# Side-chain swaps in a nanobody designed against HigB

The target is the endoribonuclease HigB from Pseudomonadota.

Target sequence: MAAAGGAQSPVNIAIRIAFMYTIRMIKSFRHKGLERFFLTGSKAGITAAHAEKLQIRLTALHAATGPGDMNAAAWKLHPLTGQTPKKQDVEGHWSIWVTGNWRLTFFFEGTDAVLVDYQDYH

Starting nanobody, numbered sequentially along the chain: QVQLVESGGGLVQAGGSLRLSCAASGFTSSPPFSAWYRQAPGKEREWVAAIFNRTGSTKYADSVKGRFTISRDNAKNTVYLQMNSLKPEDTAVYYCYVVSSSDYWGQGTQVTVSA

Predicted complex (target, then binder):
């Protein structure tokens, strides 16, 4: 992050805007408890025992520029097809393993992760 | 086979600086993602900083923004945490995390910041 100092100069404003619009980030969640956890740290809407693993994976997803950045072998990245139990079309979505049967899923619109969800695939 | 060796912890006065290192060995390729965590006595382990190795993109916890810098030397397969303007509340065991074929954690290095 290059921004510094007191009053914002045109260069600092441009750097901040470019950072916001070119920095890869999570833009939306399907899972409200997970969204609350990511934004605030609250574990009330997730399984608290999964919080550390979820924070690690969400931090990586927030910095990722595409699904290939999530391709750590331990995370078992793979594409999804068809529909979820929620009747969402997941063609082109991706899944990574968290623990047990739990999966973190997402879609990339360009460099931004969207529709992030967390499901027990039991 | 895979090892993470943390170093650079110690005792420092408030306002001081430390640089932590996490040297990784036994990996066949650069890990895509690395992070630092810390755990103060009686508290849960908390995330501090992360770096995405391919792009160099970084993220920081609000409590350390502007004071800590995570970086990586790909030639040495080493992740660093430069800690400036240290405060007593930064006192903790600091853990390196790296992911590749598995989740890997270092053994931790103690940082103690005296008033």

Every structure and binding outcome described here is computed, and none has been measured.

## F52R

The first swap puts arginine at nanobody position 52 in CDR2, where phenylalanine lies against the target's A60, A63 and D69. The variant ranks far lower than the starting design, which remains the template, and no reliable complex is predicted. A long, charged side chain probably suits this alanine-rich patch poorly, despite the nearby aspartate.

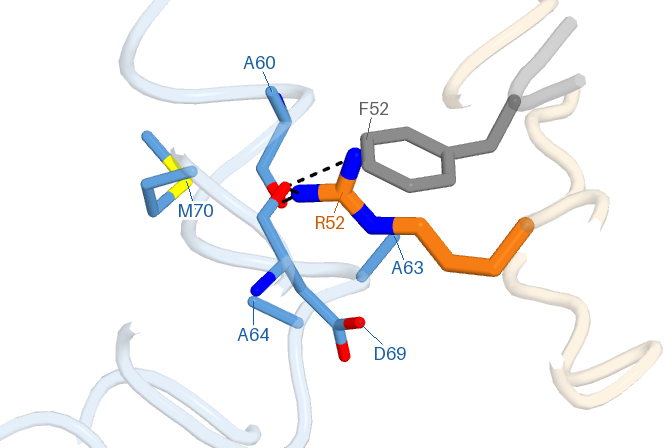
F52R near target A60, A63, A64, D69 and M70, with the old side chain gray, the new one orange and target residues blue. Only one of the repeated predictions is pictured each time, with dashes for its possible hydrogen bonds; the text follows the consensus of the predictions, so the two can differ.

## F52E+R54Y+S100R

Along with F52, this variant replaces R54 in CDR2, which hydrogen-bonds to target T65 and forms a salt bridge with D69, and S100 in CDR3, whose backbone pairs with that of target A73 and A74. The combination is predicted to be very harmful, leaving the binding mode uncertain. Charge at position 52 is again a suspect, but no single swap can be blamed.

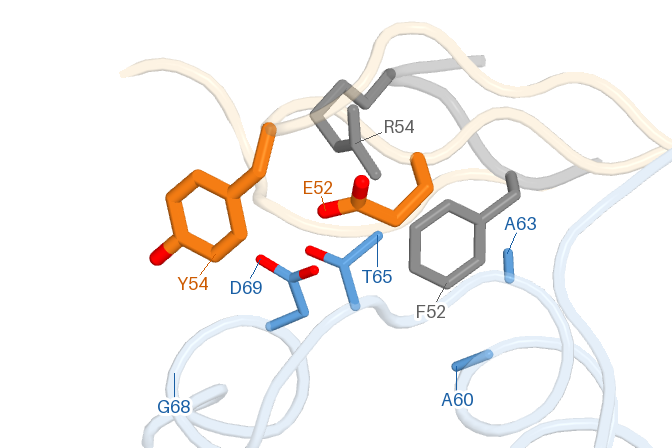
F52E and R54Y beside target A60, A63, T65, G68 and D69.

## F33Y+V99N+S101V

F33 in CDR1 rests on target A60 and W75. In CDR3, V99 meets target A72 and W75, while S101 only grazes A73 and A74. Predicted affinity is much lower with these swaps, and no dependable arrangement emerges. Adding polar groups around W75 may disturb a hydrophobic cluster, though the effects cannot be separated.

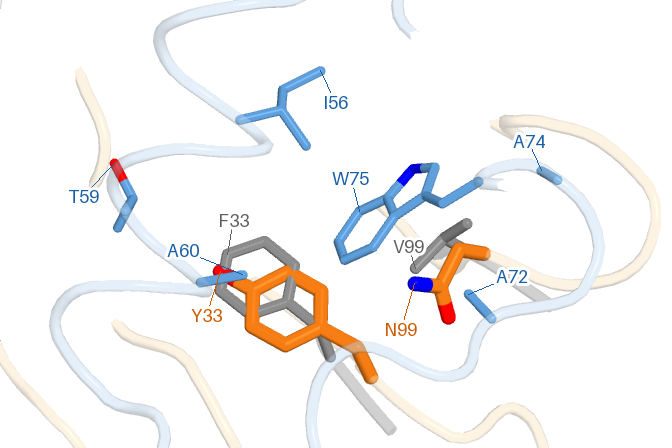
F33Y and V99N with target I56, T59, A60, A72, A74 and W75.

## K59L

K59 in CDR2 leans against target H62. Leucine here is predicted to be harmless but brings no clear gain, so the template keeps lysine. L59 touches both H62 and A63, suggesting that a hydrocarbon side chain can do this job without a positive charge.

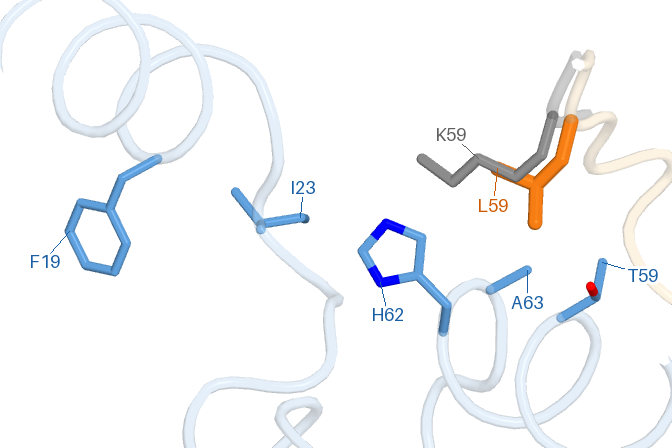
K59L near target F19, I23, T59, H62 and A63.

## V99I

This swap adds one carbon to V99, the CDR3 residue seated against target A72 and W75. The variant ranks lower. I99 also reaches target A74, but nanobody F33 loses W75, and nanobody D103 loses its salt bridge to target R57. The extra bulk seems to gain a local contact by displacing its neighbors.

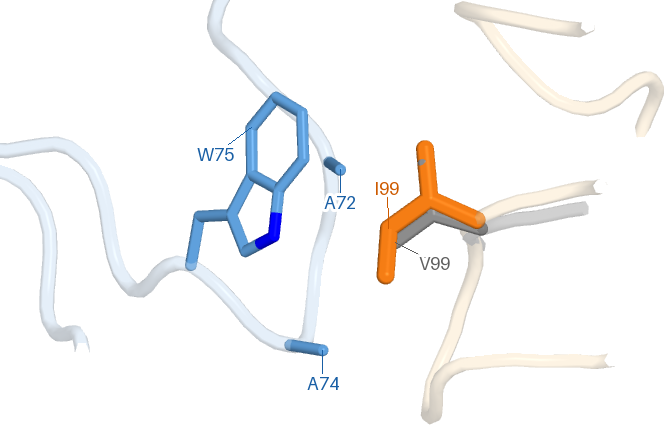
V99I alongside target A72, A74 and W75.

## S100Y

Tyrosine replaces the CDR3 serine that makes backbone hydrogen bonds with target A73 and A74. Predicted affinity is about the same, and the swap is not kept. The backbone bond to A74 persists, although the one to A73 goes, as does the contact between framework Y37 and target I56. Since this position binds through its main chain, the side chain probably matters little.

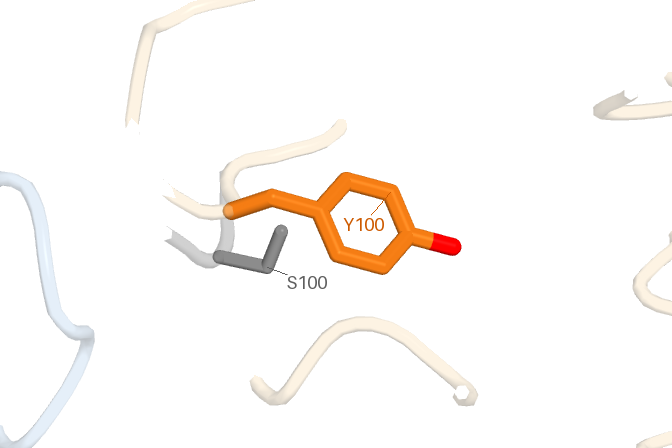
S100Y, with no target residue near enough to be drawn.

## D103E

D103 in CDR3 forms a salt bridge with target R57, and glutamate extends the same charge by one methylene. The swap is predicted to be helpful, and this variant becomes the template. E103 pairs with both K53 and R57 of the target, while nanobody K59 gains a hydrogen bond to H62. The longer arm likely places the carboxylate better within this basic patch.

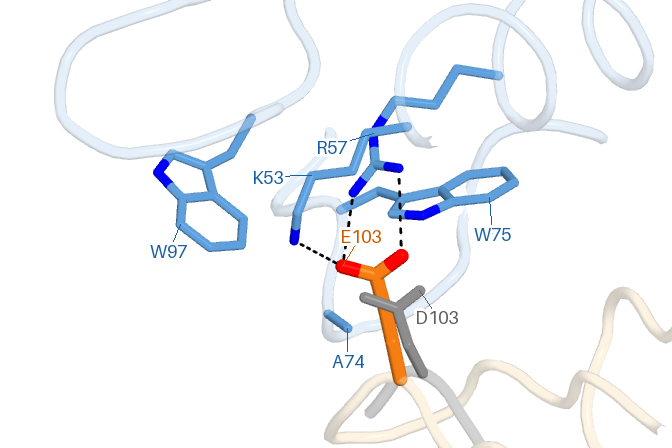
D103E among target K53, R57, A74, W75 and W97.

## V99D

Aspartate takes the place of V99, next to target A72 and W75. This variant ranks far below the template and yields no trustworthy complex. Burying a carboxylate between nonpolar residues would strip its water without supplying a partner, which plausibly explains the drop.

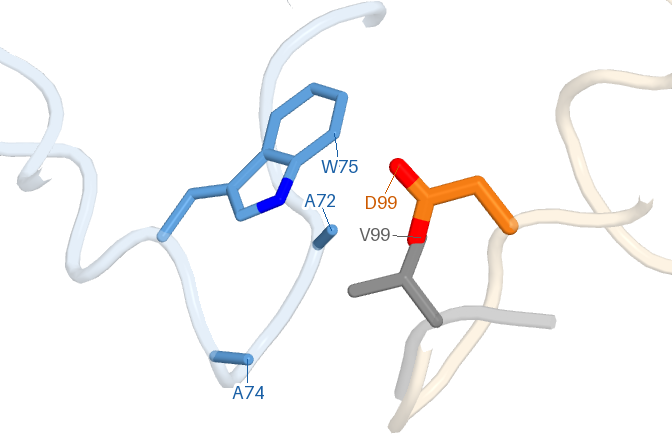
V99D next to target A72, A74 and W75.

## S101M

S101 in CDR3 has only glancing contact with target A73 and A74. Methionine leaves predicted affinity essentially unchanged, and serine stays. M101 is just as loosely engaged, so its added hydrophobic surface apparently finds nothing to fill.

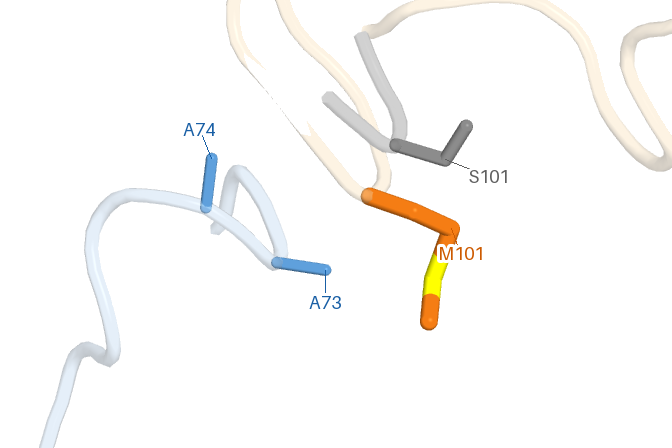
S101M near target A73 and A74.

## F33L

Here leucine alone replaces the CDR1 ring that spans target A60 and W75. The swap is predicted to be strongly harmful. L33 still touches W75 but no longer reaches A60, and a new hydrogen bond from nanobody E103 to W75 does not compensate. Hydrophobicity seems insufficient without the reach and flat shape of phenylalanine.

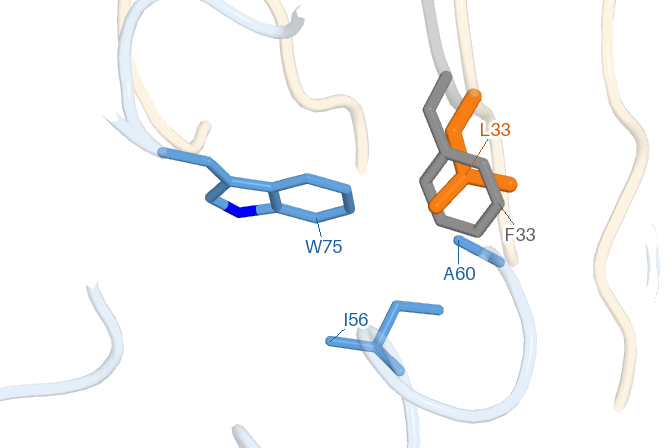
F33L with target I56, A60 and W75.

## K59E+S100V+E103L

In the template, K59 lies against and hydrogen-bonds to target H62, S100 pairs with the backbone of A73 and A74, and E103 bridges K53 and R57. Replacing them together gives a much lower predicted affinity and an unresolved binding mode. Losing the acid that faces the basic patch is a reasonable explanation, but the other swaps may contribute.

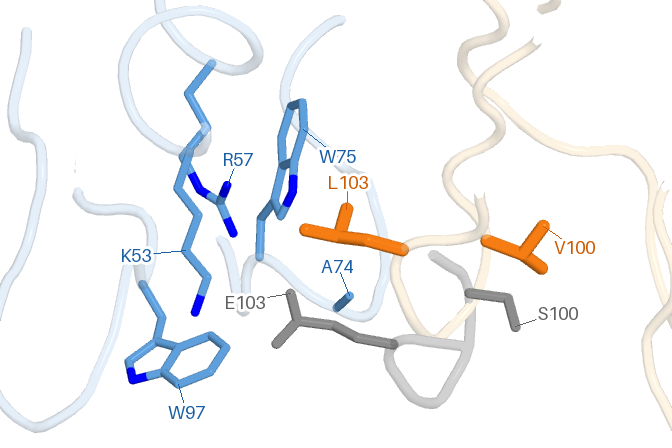
E103L and S100V with target K53, R57, A74, W75 and W97.

## F33L+R54Y+S101Y

This variant changes the nanobody's F33, which sits on target A60 and W75; R54, which pairs with D69; and S101, which brushes A73 and A74. It ranks far lower, with no convincing placement on the target. F33L was enough for a large drop by itself, so little can be learned about either tyrosine.

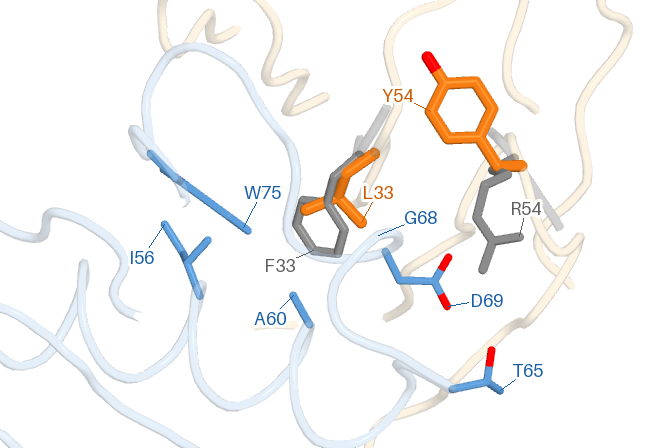
F33L and R54Y near target I56, A60, T65, G68, D69 and W75.

## T55I

T55 in CDR2 is only just in contact with target D69. Isoleucine is predicted to be harmful. I55 skims target T65 and D69 without settling against either, although framework Y37 gains contact with target Q55. A larger nonpolar group probably has little to offer this polar edge.

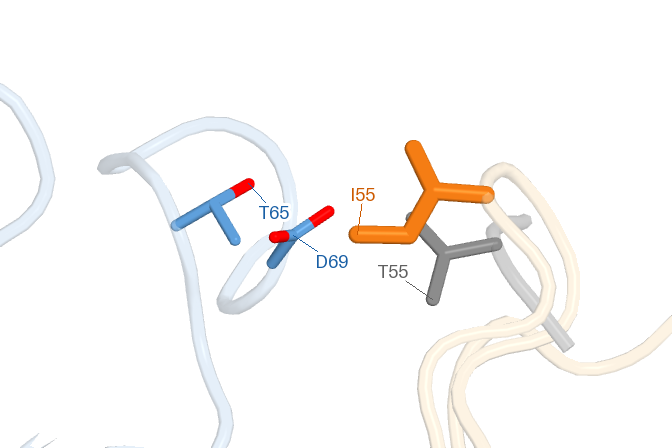
T55I beside target T65 and D69.

## T58I

T58, also in CDR2, has no lasting contact with the target. Predicted affinity is higher with isoleucine, which joins E103 in the template.

The backbone of I58 now hydrogen-bonds to target R24. Nearby on the nanobody, S57 also bonds to R24, T55 bonds to D69, and R54 meets G68. The salt bridge from framework R45 to target E52 and the hydrogen bond from K59 to H62 are lost. The benefit appears indirect, perhaps a reseating of CDR2, since the new side chain shows no contact of its own.

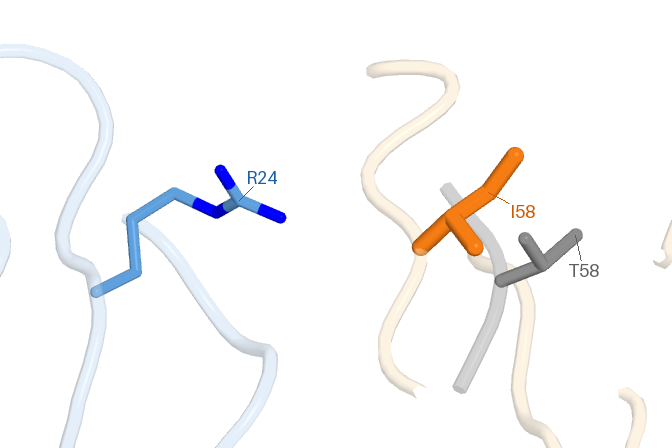
T58I with target R24.

## T55E

Nanobody T55 now rests against target D69 and hydrogen-bonds to it. With glutamate in its place, the variant ranks lower. E55 makes no stable target contact, and nanobody S57 loses its bond to R24. Repulsion between the carboxylates of E55 and D69 likely loosens the loop.

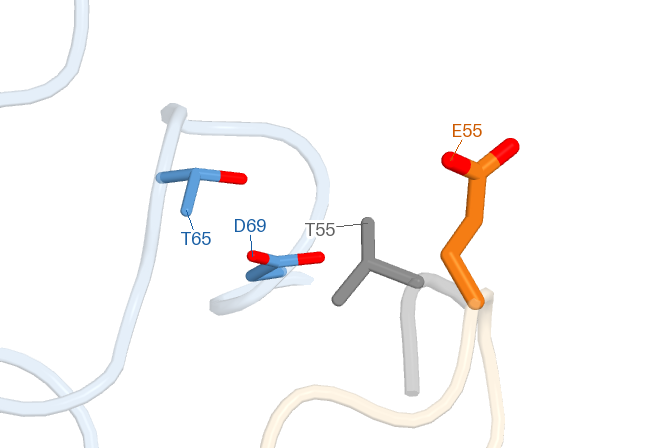
T55E near target T65 and D69.

## S29E+P32V+T55S

In CDR1, S29 makes no persistent target contact and P32 touches target A72; in CDR2, T55 bonds to D69. Together the swaps are predicted to be helpful, and all are carried into the template.

V32 reaches target N71 as well as A72, S55 keeps the hydrogen bond to D69, and E29 remains unengaged. Nanobody R54 gives up its salt bridge with D69. Broader CDR1 contact with a retained hydroxyl at 55 could explain the gain, but no swap can be credited individually.

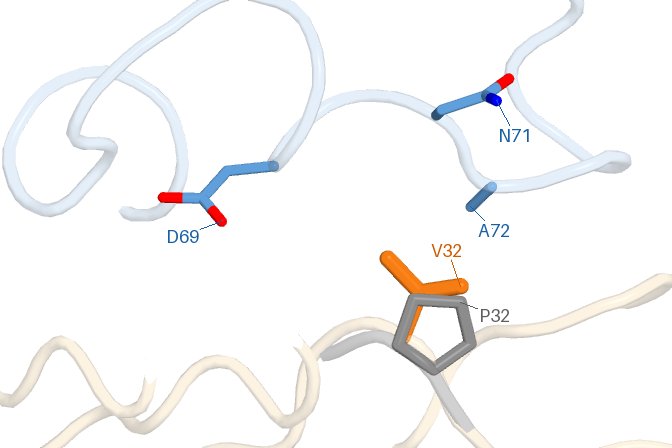
P32V beside target D69, N71 and A72.

## S57G

S57 in CDR2 hydrogen-bonds to target R24 and to the backbone of A63. Trimming it to glycine lowers predicted affinity. G57 only brushes those residues, so the missing hydroxyl is the likely cause, perhaps along with greater loop flexibility.

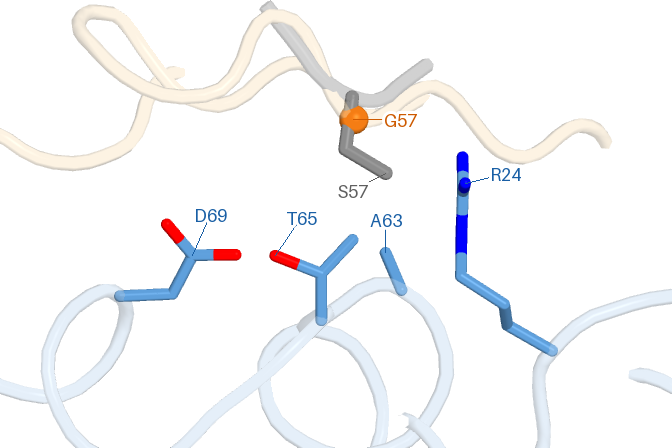
S57G with target R24, A63, T65 and D69.

## F52S

Nanobody F52 by now covers target A60, A63, A64, D69 and M70. Serine is predicted to be harmless, ranking about level with the template, which is retained. S52 touches only D69, while framework Y37 gains a hydrogen bond and close contact with target Q55. That may offset the loss, but the contacts do not fully explain why so much packing is dispensable.

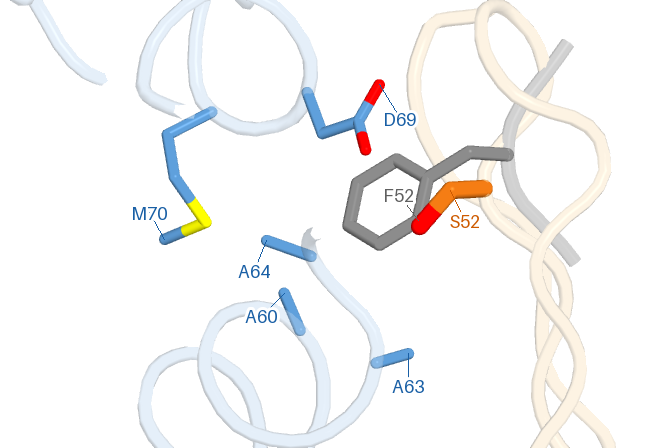
F52S near target A60, A63, A64, D69 and M70.

## What the predictions favor against HigB

The best design carries S29E+P32V+T55S+T58I+D103E. It ranks far higher than the starting nanobody, and its interface is predicted with confidence.

Final sequence: QVQLVESGGGLVQAGGSLRLSCAASGFTESPVFSAWYRQAPGKEREWVAAIFNRSGSIKYADSVKGRFTISRDNAKNTVYLQMNSLKPEDTAVYYCYVVSSSEYWGQGTQVTVSA

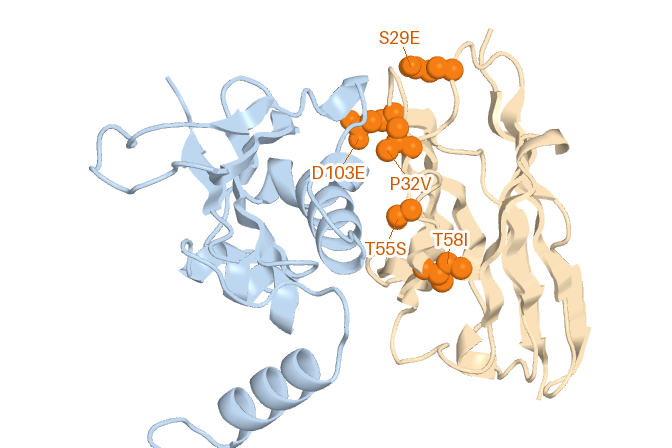
The final complex, with the target pale blue, the nanobody pale orange and the side chains that differ from the start shown as orange spheres.

The predictions favor a closely fitted nonpolar cluster around target W75, with phenylalanine at nanobody position 33 and valine at 99. Leucine at 33 is disfavored, as is extra bulk or an acid at 99. Beside this cluster, the backbone of nanobody S100 pairs with target A73 and A74, and glutamate is preferred to aspartate at 103, facing target R57.

In CDR2, the models favor small hydroxyl side chains at 55 and 57 for hydrogen bonds to target D69, R24 and A63, together with isoleucine at 58. Isoleucine or glutamate at 55 and glycine at 57 are best avoided. Position 52 accepts phenylalanine or serine, but both variants with a charge there rank far lower. Positions 59, 100 and 101 each tolerate a more hydrophobic residue without gaining from it.

The rest of the modelled interface includes nanobody Y37, Y97 and W105 against target I56, W47 against T59, and E44 paired with K43. These positions were never varied, so their preferences remain untested.